Scientist: A helical tyrosine, with a proline and two methionines nearby, marks this site on phosphopantetheine adenylyltransferase from Actinomycetes. The target sequence is: MSTVVLPGSFDPFTLGHLDLTRRAAALGHHVIIAVSHNPSKQGTLDLETRKAAITTTLEQEDLSGAVEVRTLPRGLLVDFCREVGATAVIRGLRSQLDLAYEEPMARMNHHLADVDTVFLLTDSAWSHISSSLVREVHGLGGDVSDMLPGPSLDALRAAAAVS

The starting minibinder, our first incumbent, is: MKEAKHGNYTATAELEPGKIVLTLKEDKKPEPLRHDIPIDDDDLDDEELEEALDKAFSFFIGIFN

The predicted pose of the binder on its target:
Amino acid sequence: MSTVVLPGSFDPFTLGHLDLTRRAAALGHHVIIAVSHNPSKQGTLDLETRKAAITTTLEQEDLSGAVEVRTLPRGLLVDFCREVGATAVIRGLRSQLDLAYEEPMARMNHHLADVDTVFLLTDSAWSHISSSLVREVHGLGGDVSDMLPGPSLDALRAAAAVS
Amino acid sequence: MKEAKHGNYTATAELEPGKIVLTLKEDKKPEPLRHDIPIDDDDLDDEELEEALDKAFSFFIGIFN
């Protein structure tokens, strides 16, 4: 069993993210979902809310034995990988164009600390889902329930009610 | 040019003819680390080039938190 890091802001955690998590665990990895402090330009969910939504999703999906949720500390991603004994970072690819944009980060992490990046092709059912699309559609009053696990949807709806 | 600083590191992204140049500079080291993304700028207008630069930079800064 090897430890891998799946990093992101997860604002919110989507069905695409869940699929990647499930597939990485099915390959036999111990998966650390590393939640970053730095939300997207339009993100509104606080760190603890995002972590709680992921944790509840993992429990509902019977993944808590193979997957844990951690806060990604400030600094280099590869320093976190070293701290937790992770040998690789997991990233999803939604298209061939995404690889061109993912490659510099992957090469830089390898150069800095010999941390490899493993890419998984996003299932076509969820290749259109991104956290930013979810936030945009939800912000316009659209229904995003088919893009998110229940705890993420609940978190997003609760944040809107308070604002 | 896009730039982000984090601790002793500075990440940058710049457009050059036919490519996006990404660098990571560590303080006190003489040479930055560099990676180039080829682009076909004959087919892109200025707005499309800026969008590509923004996207490339936002992916690249995933090396930090």

Colleague: The structures and binding changes we discuss are computed predictions, not observations. Mutated residues are the binder's, and the residues they touch are the target's.

Scientist: Y9 rests on L76, F59 on Y101 and E102, and I63 on M105 and M108. In the model, do Y9A, F59S and I63L tighten or loosen the complex?

Colleague: They loosen it greatly, leaving no reliable pose. Losing two aromatic rings probably removes too much packing.

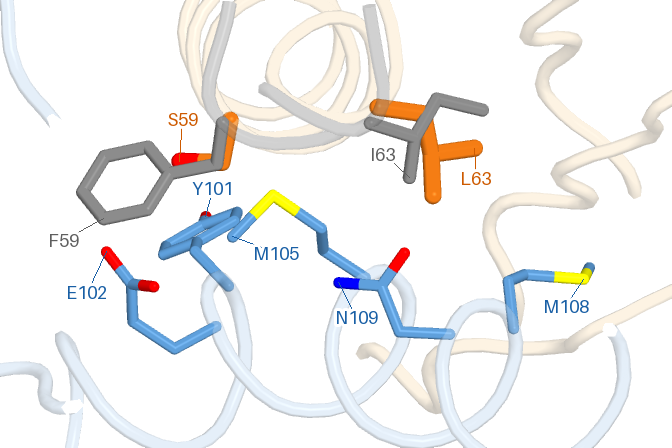
I63L and F59S near target Y101, E102, M105 and M108, with old side chains gray, new ones orange and target residues blue. In every panel, a dashed line is a polar contact in that particular model; the description keeps to bonds found in a majority of the models.

Scientist: L22 touches P104, F64 touches L76, and K55 lies on Y101 and salt-bridges D98. What do L22E, K55P and F64I do?

Colleague: They severely impair predicted binding, and placement becomes uncertain. Proline cannot keep the salt bridge and may distort the helix, while glutamate probably suits nonpolar P104 poorly.

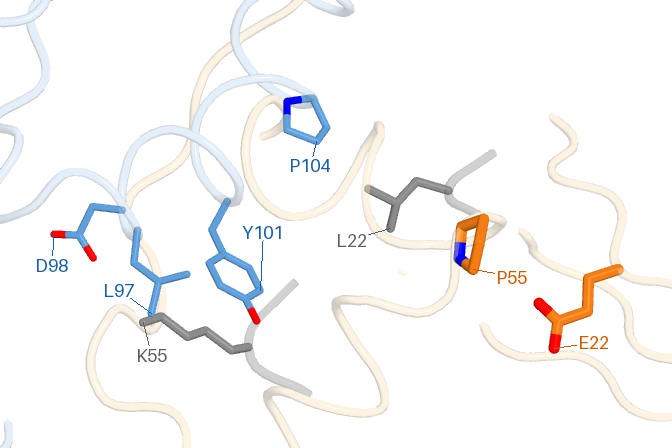
K55P and L22E, overlaid on the incumbent's pose, near target D98, Y101 and P104.

Scientist: R34 grazes M108, and F64 covers L76. Before I order R34Y with F64V, does the pair hurt?

Colleague: Yes, predicted binding suffers badly, with no dependable arrangement. Valine may cover L76 less well, but the contacts don't explain so large a loss.

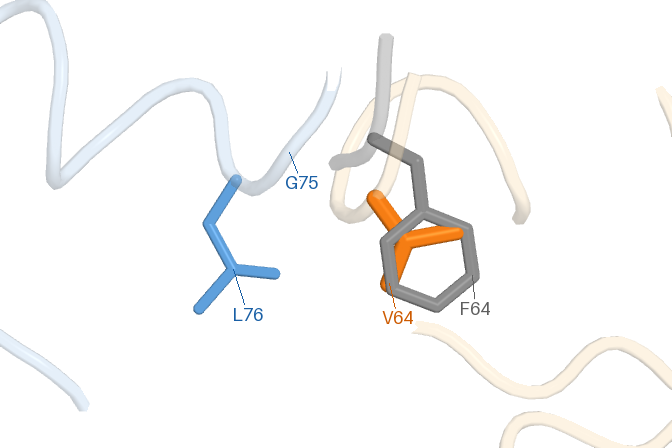
F64V beside target G75 and L76.

Scientist: I37 meets Y101 and P104, while N65 hydrogen-bonds to the backbone of H37, L72, P73 and G75. Does the I37D, N65S candidate lose affinity?

Colleague: Yes, much predicted affinity is lost, and docking is unresolved. Aspartate likely buries a charge, and serine may be too short for asparagine's bonds.

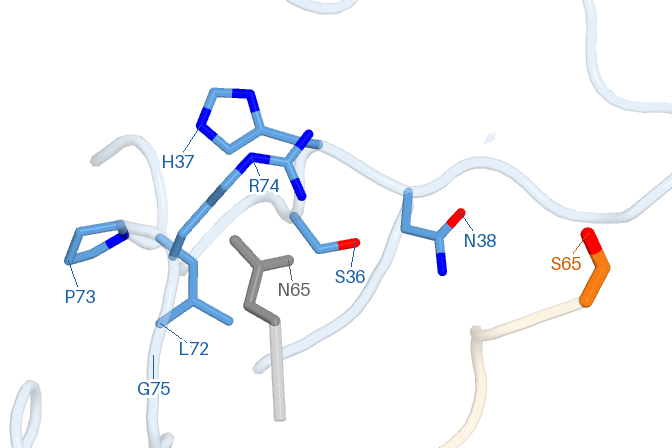
N65S, overlaid on the incumbent's pose, near target H37, L72, P73 and G75.

Scientist: Y9N, F59W and I63N change the residues on L76, Y101 and the methionines. Is the modelled complex tighter or looser?

Colleague: Far looser, without a trustworthy pose. Asparagines seem too polar for those surfaces, and tryptophan may crowd Y101.

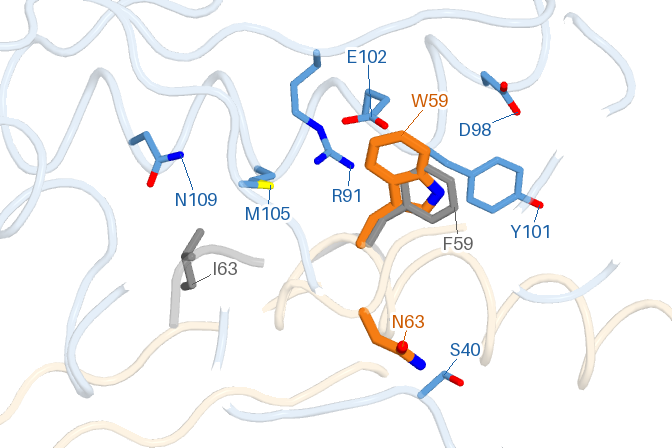
F59W and I63N, overlaid on the incumbent's pose, near target Y101, E102 and M105.

Scientist: Explain what Y9F, I63T and N65D do, replacing the partners of L76, the methionines and the backbone around P73.

Colleague: They sharply impair predicted binding, and no clear pose emerges. Aspartate lacks asparagine's side-chain hydrogen-bond donor, and threonine adds polarity against methionine; either could matter.

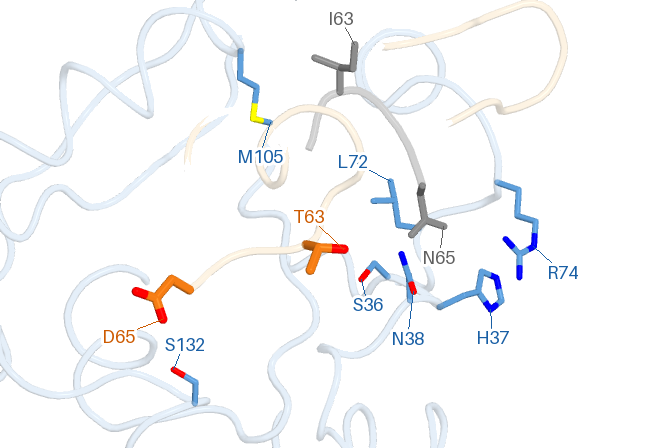
N65D and I63T, overlaid on the incumbent's pose, near target H37, L72 and M105.

Scientist: L33 sits against M108 and H111, R34 brushes M108, and F64 meets L76. Would L33F, R34Q and F64Y hurt binding?

Colleague: Yes, predicted binding suffers. F33 additionally reaches R107 and Y64 keeps L76, but Q34 has no lasting contact, and binder H6 loses its hydrogen bond to G75. The larger side chains may shift the fit.

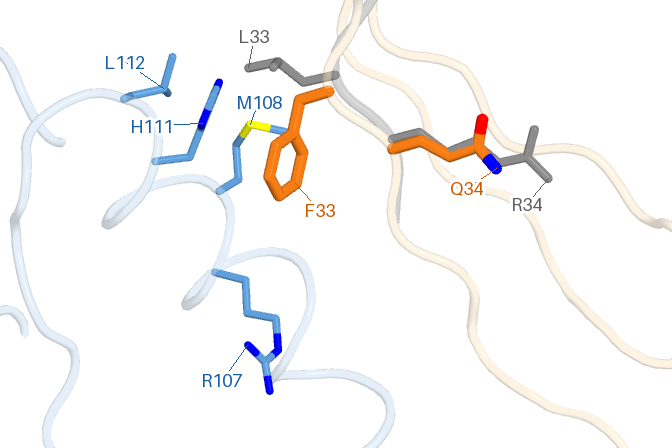
L33F and R34Q near target R107, M108 and H111.

Scientist: A52 skims Y101, and F59 lies against it. Does the A52L, F59P candidate lose affinity?

Colleague: Yes, computed affinity falls steeply, with no convincing placement. Proline probably disrupts the helix facing Y101.

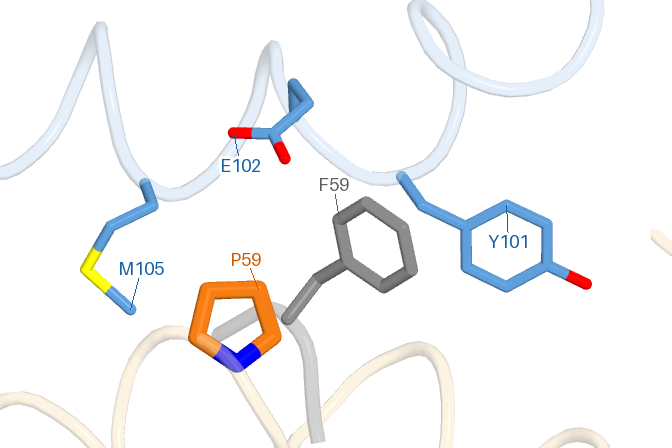
F59P near target Y101, E102 and M105.

Scientist: F59 touches Y101 and E102, and I63, besides meeting the methionines, bonds backbone to backbone with L77. Do F59H and I63F tighten or loosen things?

Colleague: They loosen the modelled complex. H59 keeps Y101 and hydrogen-bonds to E102, but F63 makes only glancing contacts and loses the L77 bond. Binder H6 also loses its G75 bond. The ring at 63 seems too bulky.

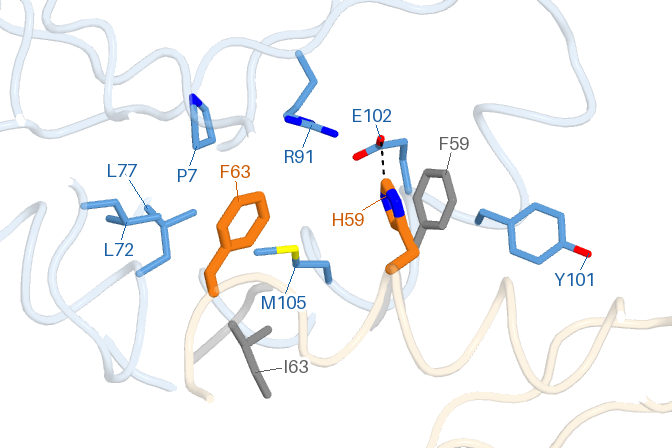
I63F and F59H near target L77, E102 and M105, with the incumbent overlaid on the new pose.

Scientist: L33 and F60 share M108, F60 also meets P104, and F64 covers L76. What do L33E, F60L and F64G do?

Colleague: They greatly impair predicted binding and leave the pose undetermined, plausibly by removing nonpolar surface in several places at once.

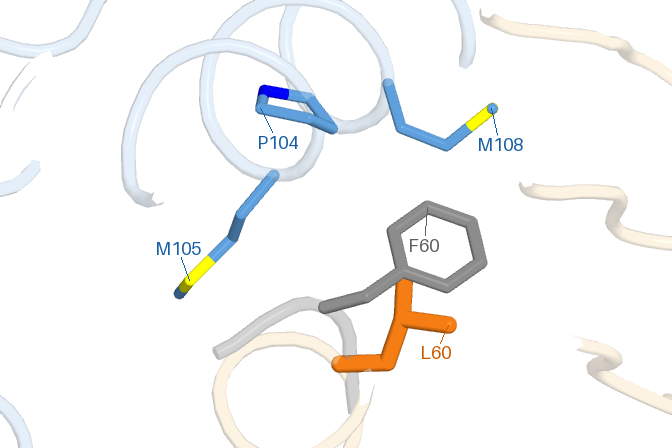
F60L, overlaid on the incumbent's pose, near target P104, M105 and M108.

Scientist: L24 contacts M108 and L112, L33 contacts M108 and H111, and F64 contacts L76. Before I order L24E, L33S and F64N, do they hurt?

Colleague: Yes, predicted binding suffers heavily, with no settled pose. Polar side chains presumably cost too much to dehydrate against these greasy residues.

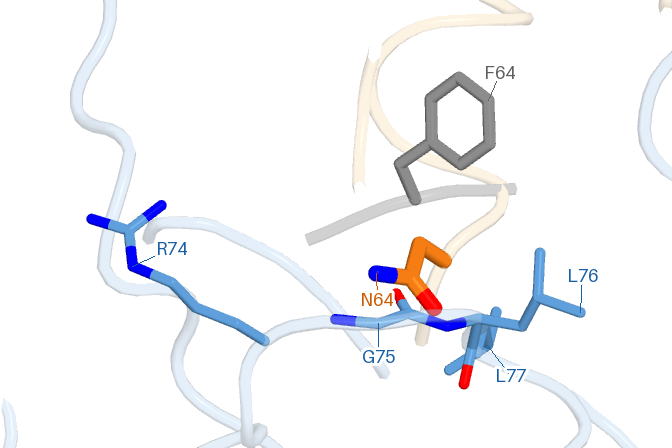
F64N, overlaid on the incumbent's pose, near target G75, L76 and L77.

Scientist: K55 pairs with D98, F59 rests on Y101 and E102, and F64 on L76. Does the K55R, F59V, F64I candidate lose affinity?

Colleague: No, it gains predicted affinity and becomes the incumbent. R55 keeps D98 and Y101, despite approaching positively charged R94. V59 keeps both partners and adds M105, while I64 only brushes G75 and L76. Binder H6, L24 and N65 lose packing against G75, M108 and P73, respectively. Compact valine may seat the helix better, but no mutation is isolated.

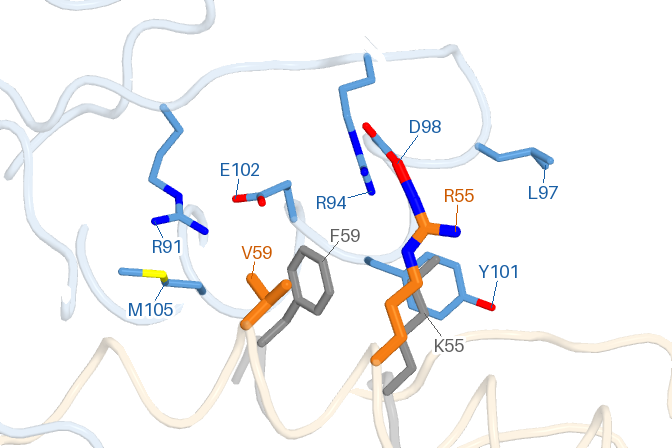
F59V and K55R near target R94, D98, Y101 and M105.

Scientist: In this incumbent, A52 rests on Y101 and Y9 on L76. Do Y9E and A52Y tighten or loosen the complex?

Colleague: They loosen it drastically in the model, leaving placement doubtful. Tyrosine may collide with Y101, and glutamate is probably a poor partner for leucine.

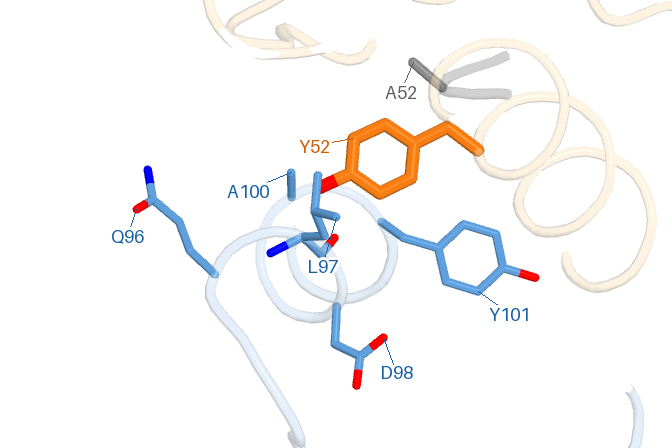
A52Y near target L97, A100 and Y101.

Scientist: H35 now touches P104 and R107, and I63 still meets L77 and the methionines. Explain what H35E and I63V do.

Colleague: They enhance predicted binding, and both join the incumbent. E35 and V63 preserve those contacts, including the backbone bond, and binder L24 regains M108. Glutamate may complement R107's charge, though no salt bridge appears, or valine may simply fit more easily.

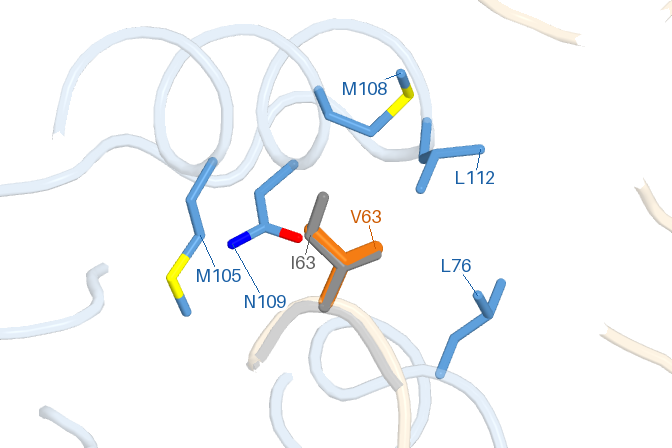
I63V near target L76, M105 and M108.

Scientist: V59 touches Y101, E102 and M105, F60 touches P104 and M108, and N65 holds the target backbone. Would V59Q, F60I and N65Y hurt?

Colleague: Yes, predicted binding suffers greatly. Q59 keeps only M105, I60 trades P104 for M105, and Y65 loses the bonds to H37, L72 and P73, retaining that to G75. Binder E35 gains M108 as V63 loses it. Lost packing and hydrogen bonds probably both contribute.

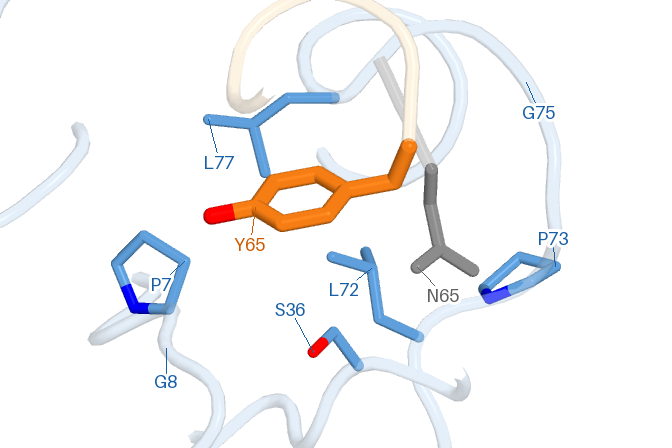
N65Y near target S36, L72, P73 and G75.

Scientist: E47 has no persistent contact, and G62 grazes L77 and M105. Does the E47A, G62Q candidate lose affinity?

Colleague: No, predicted affinity is about the same, so the incumbent stays. Q62 hydrogen-bonds to R91 and leans on M105, but immobilizing a flexible side chain may offset that.

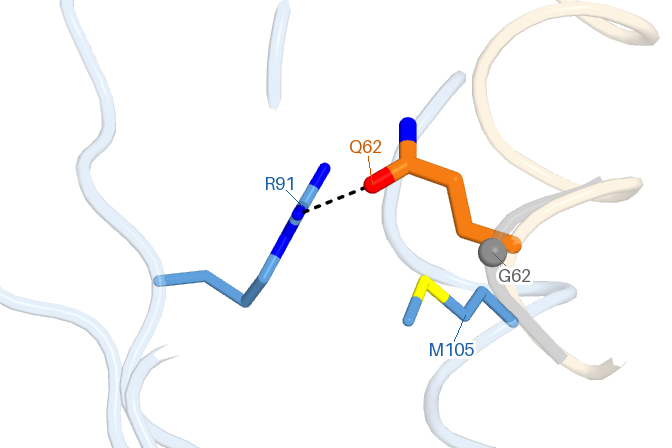
G62Q beside target R91 and M105.

Scientist: L22 meets P104, and L33 meets M108 and H111. Do L22N and L33D tighten or loosen the modelled complex?

Colleague: They loosen it severely, with no credible pose. The binder's sheet likely needs nonpolar side chains here.

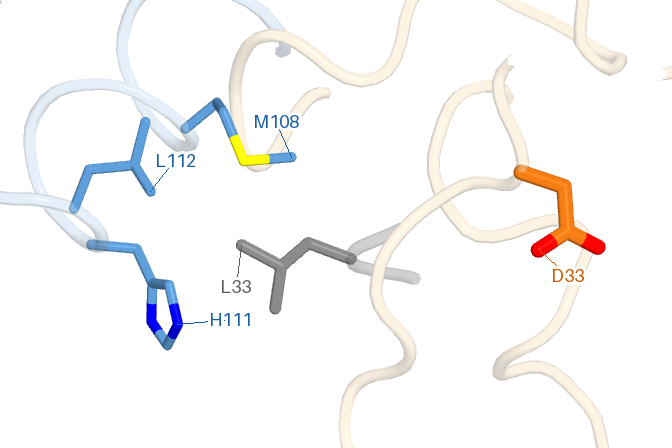
L33D, overlaid on the incumbent's pose, near target M108, H111 and L112.

Scientist: Which design comes out best?

Colleague: The one carrying H35E, K55R, F59V, I63V and F64I, predicted to bind far better than the start through a confidently modelled interface: MKEAKHGNYTATAELEPGKIVLTLKEDKKPEPLREDIPIDDDDLDDEELEEALDRAFSVFIGVIN

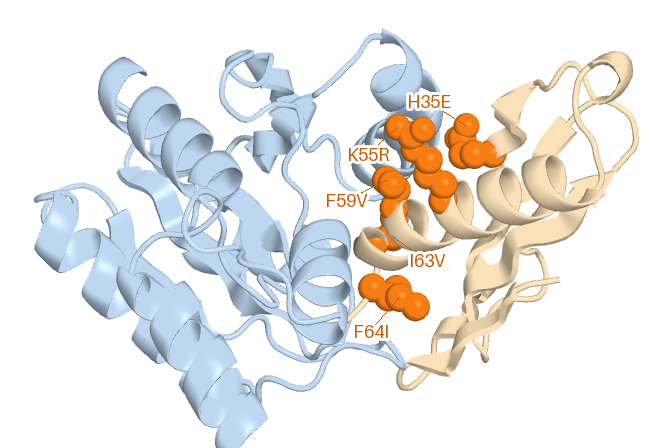
The final complex, with the target pale blue, the binder pale orange and side chains differing from the start as orange spheres.

Scientist: So what does this target want from a binder?

Colleague: The predictions favor nonpolar cover for target Y101, P104, M105, M108 and L112. Binder L22, L24, L33, I37 and F60 supply it, alongside small A52 and A56 and compact valines at 59 and 63. Around that core, they favor binder Y9 on L76, a positive residue at 55 for D98, and asparagine at 65 for the target backbone, with glutamate at 35 accommodated near R107. Binder position 63 should keep its backbone bond to L77.

They disfavor candidates with prolines in the helix, polar replacements in the nonpolar core, or large rings at 52 and 63. Since every candidate combines mutations, each single-position preference remains an inference.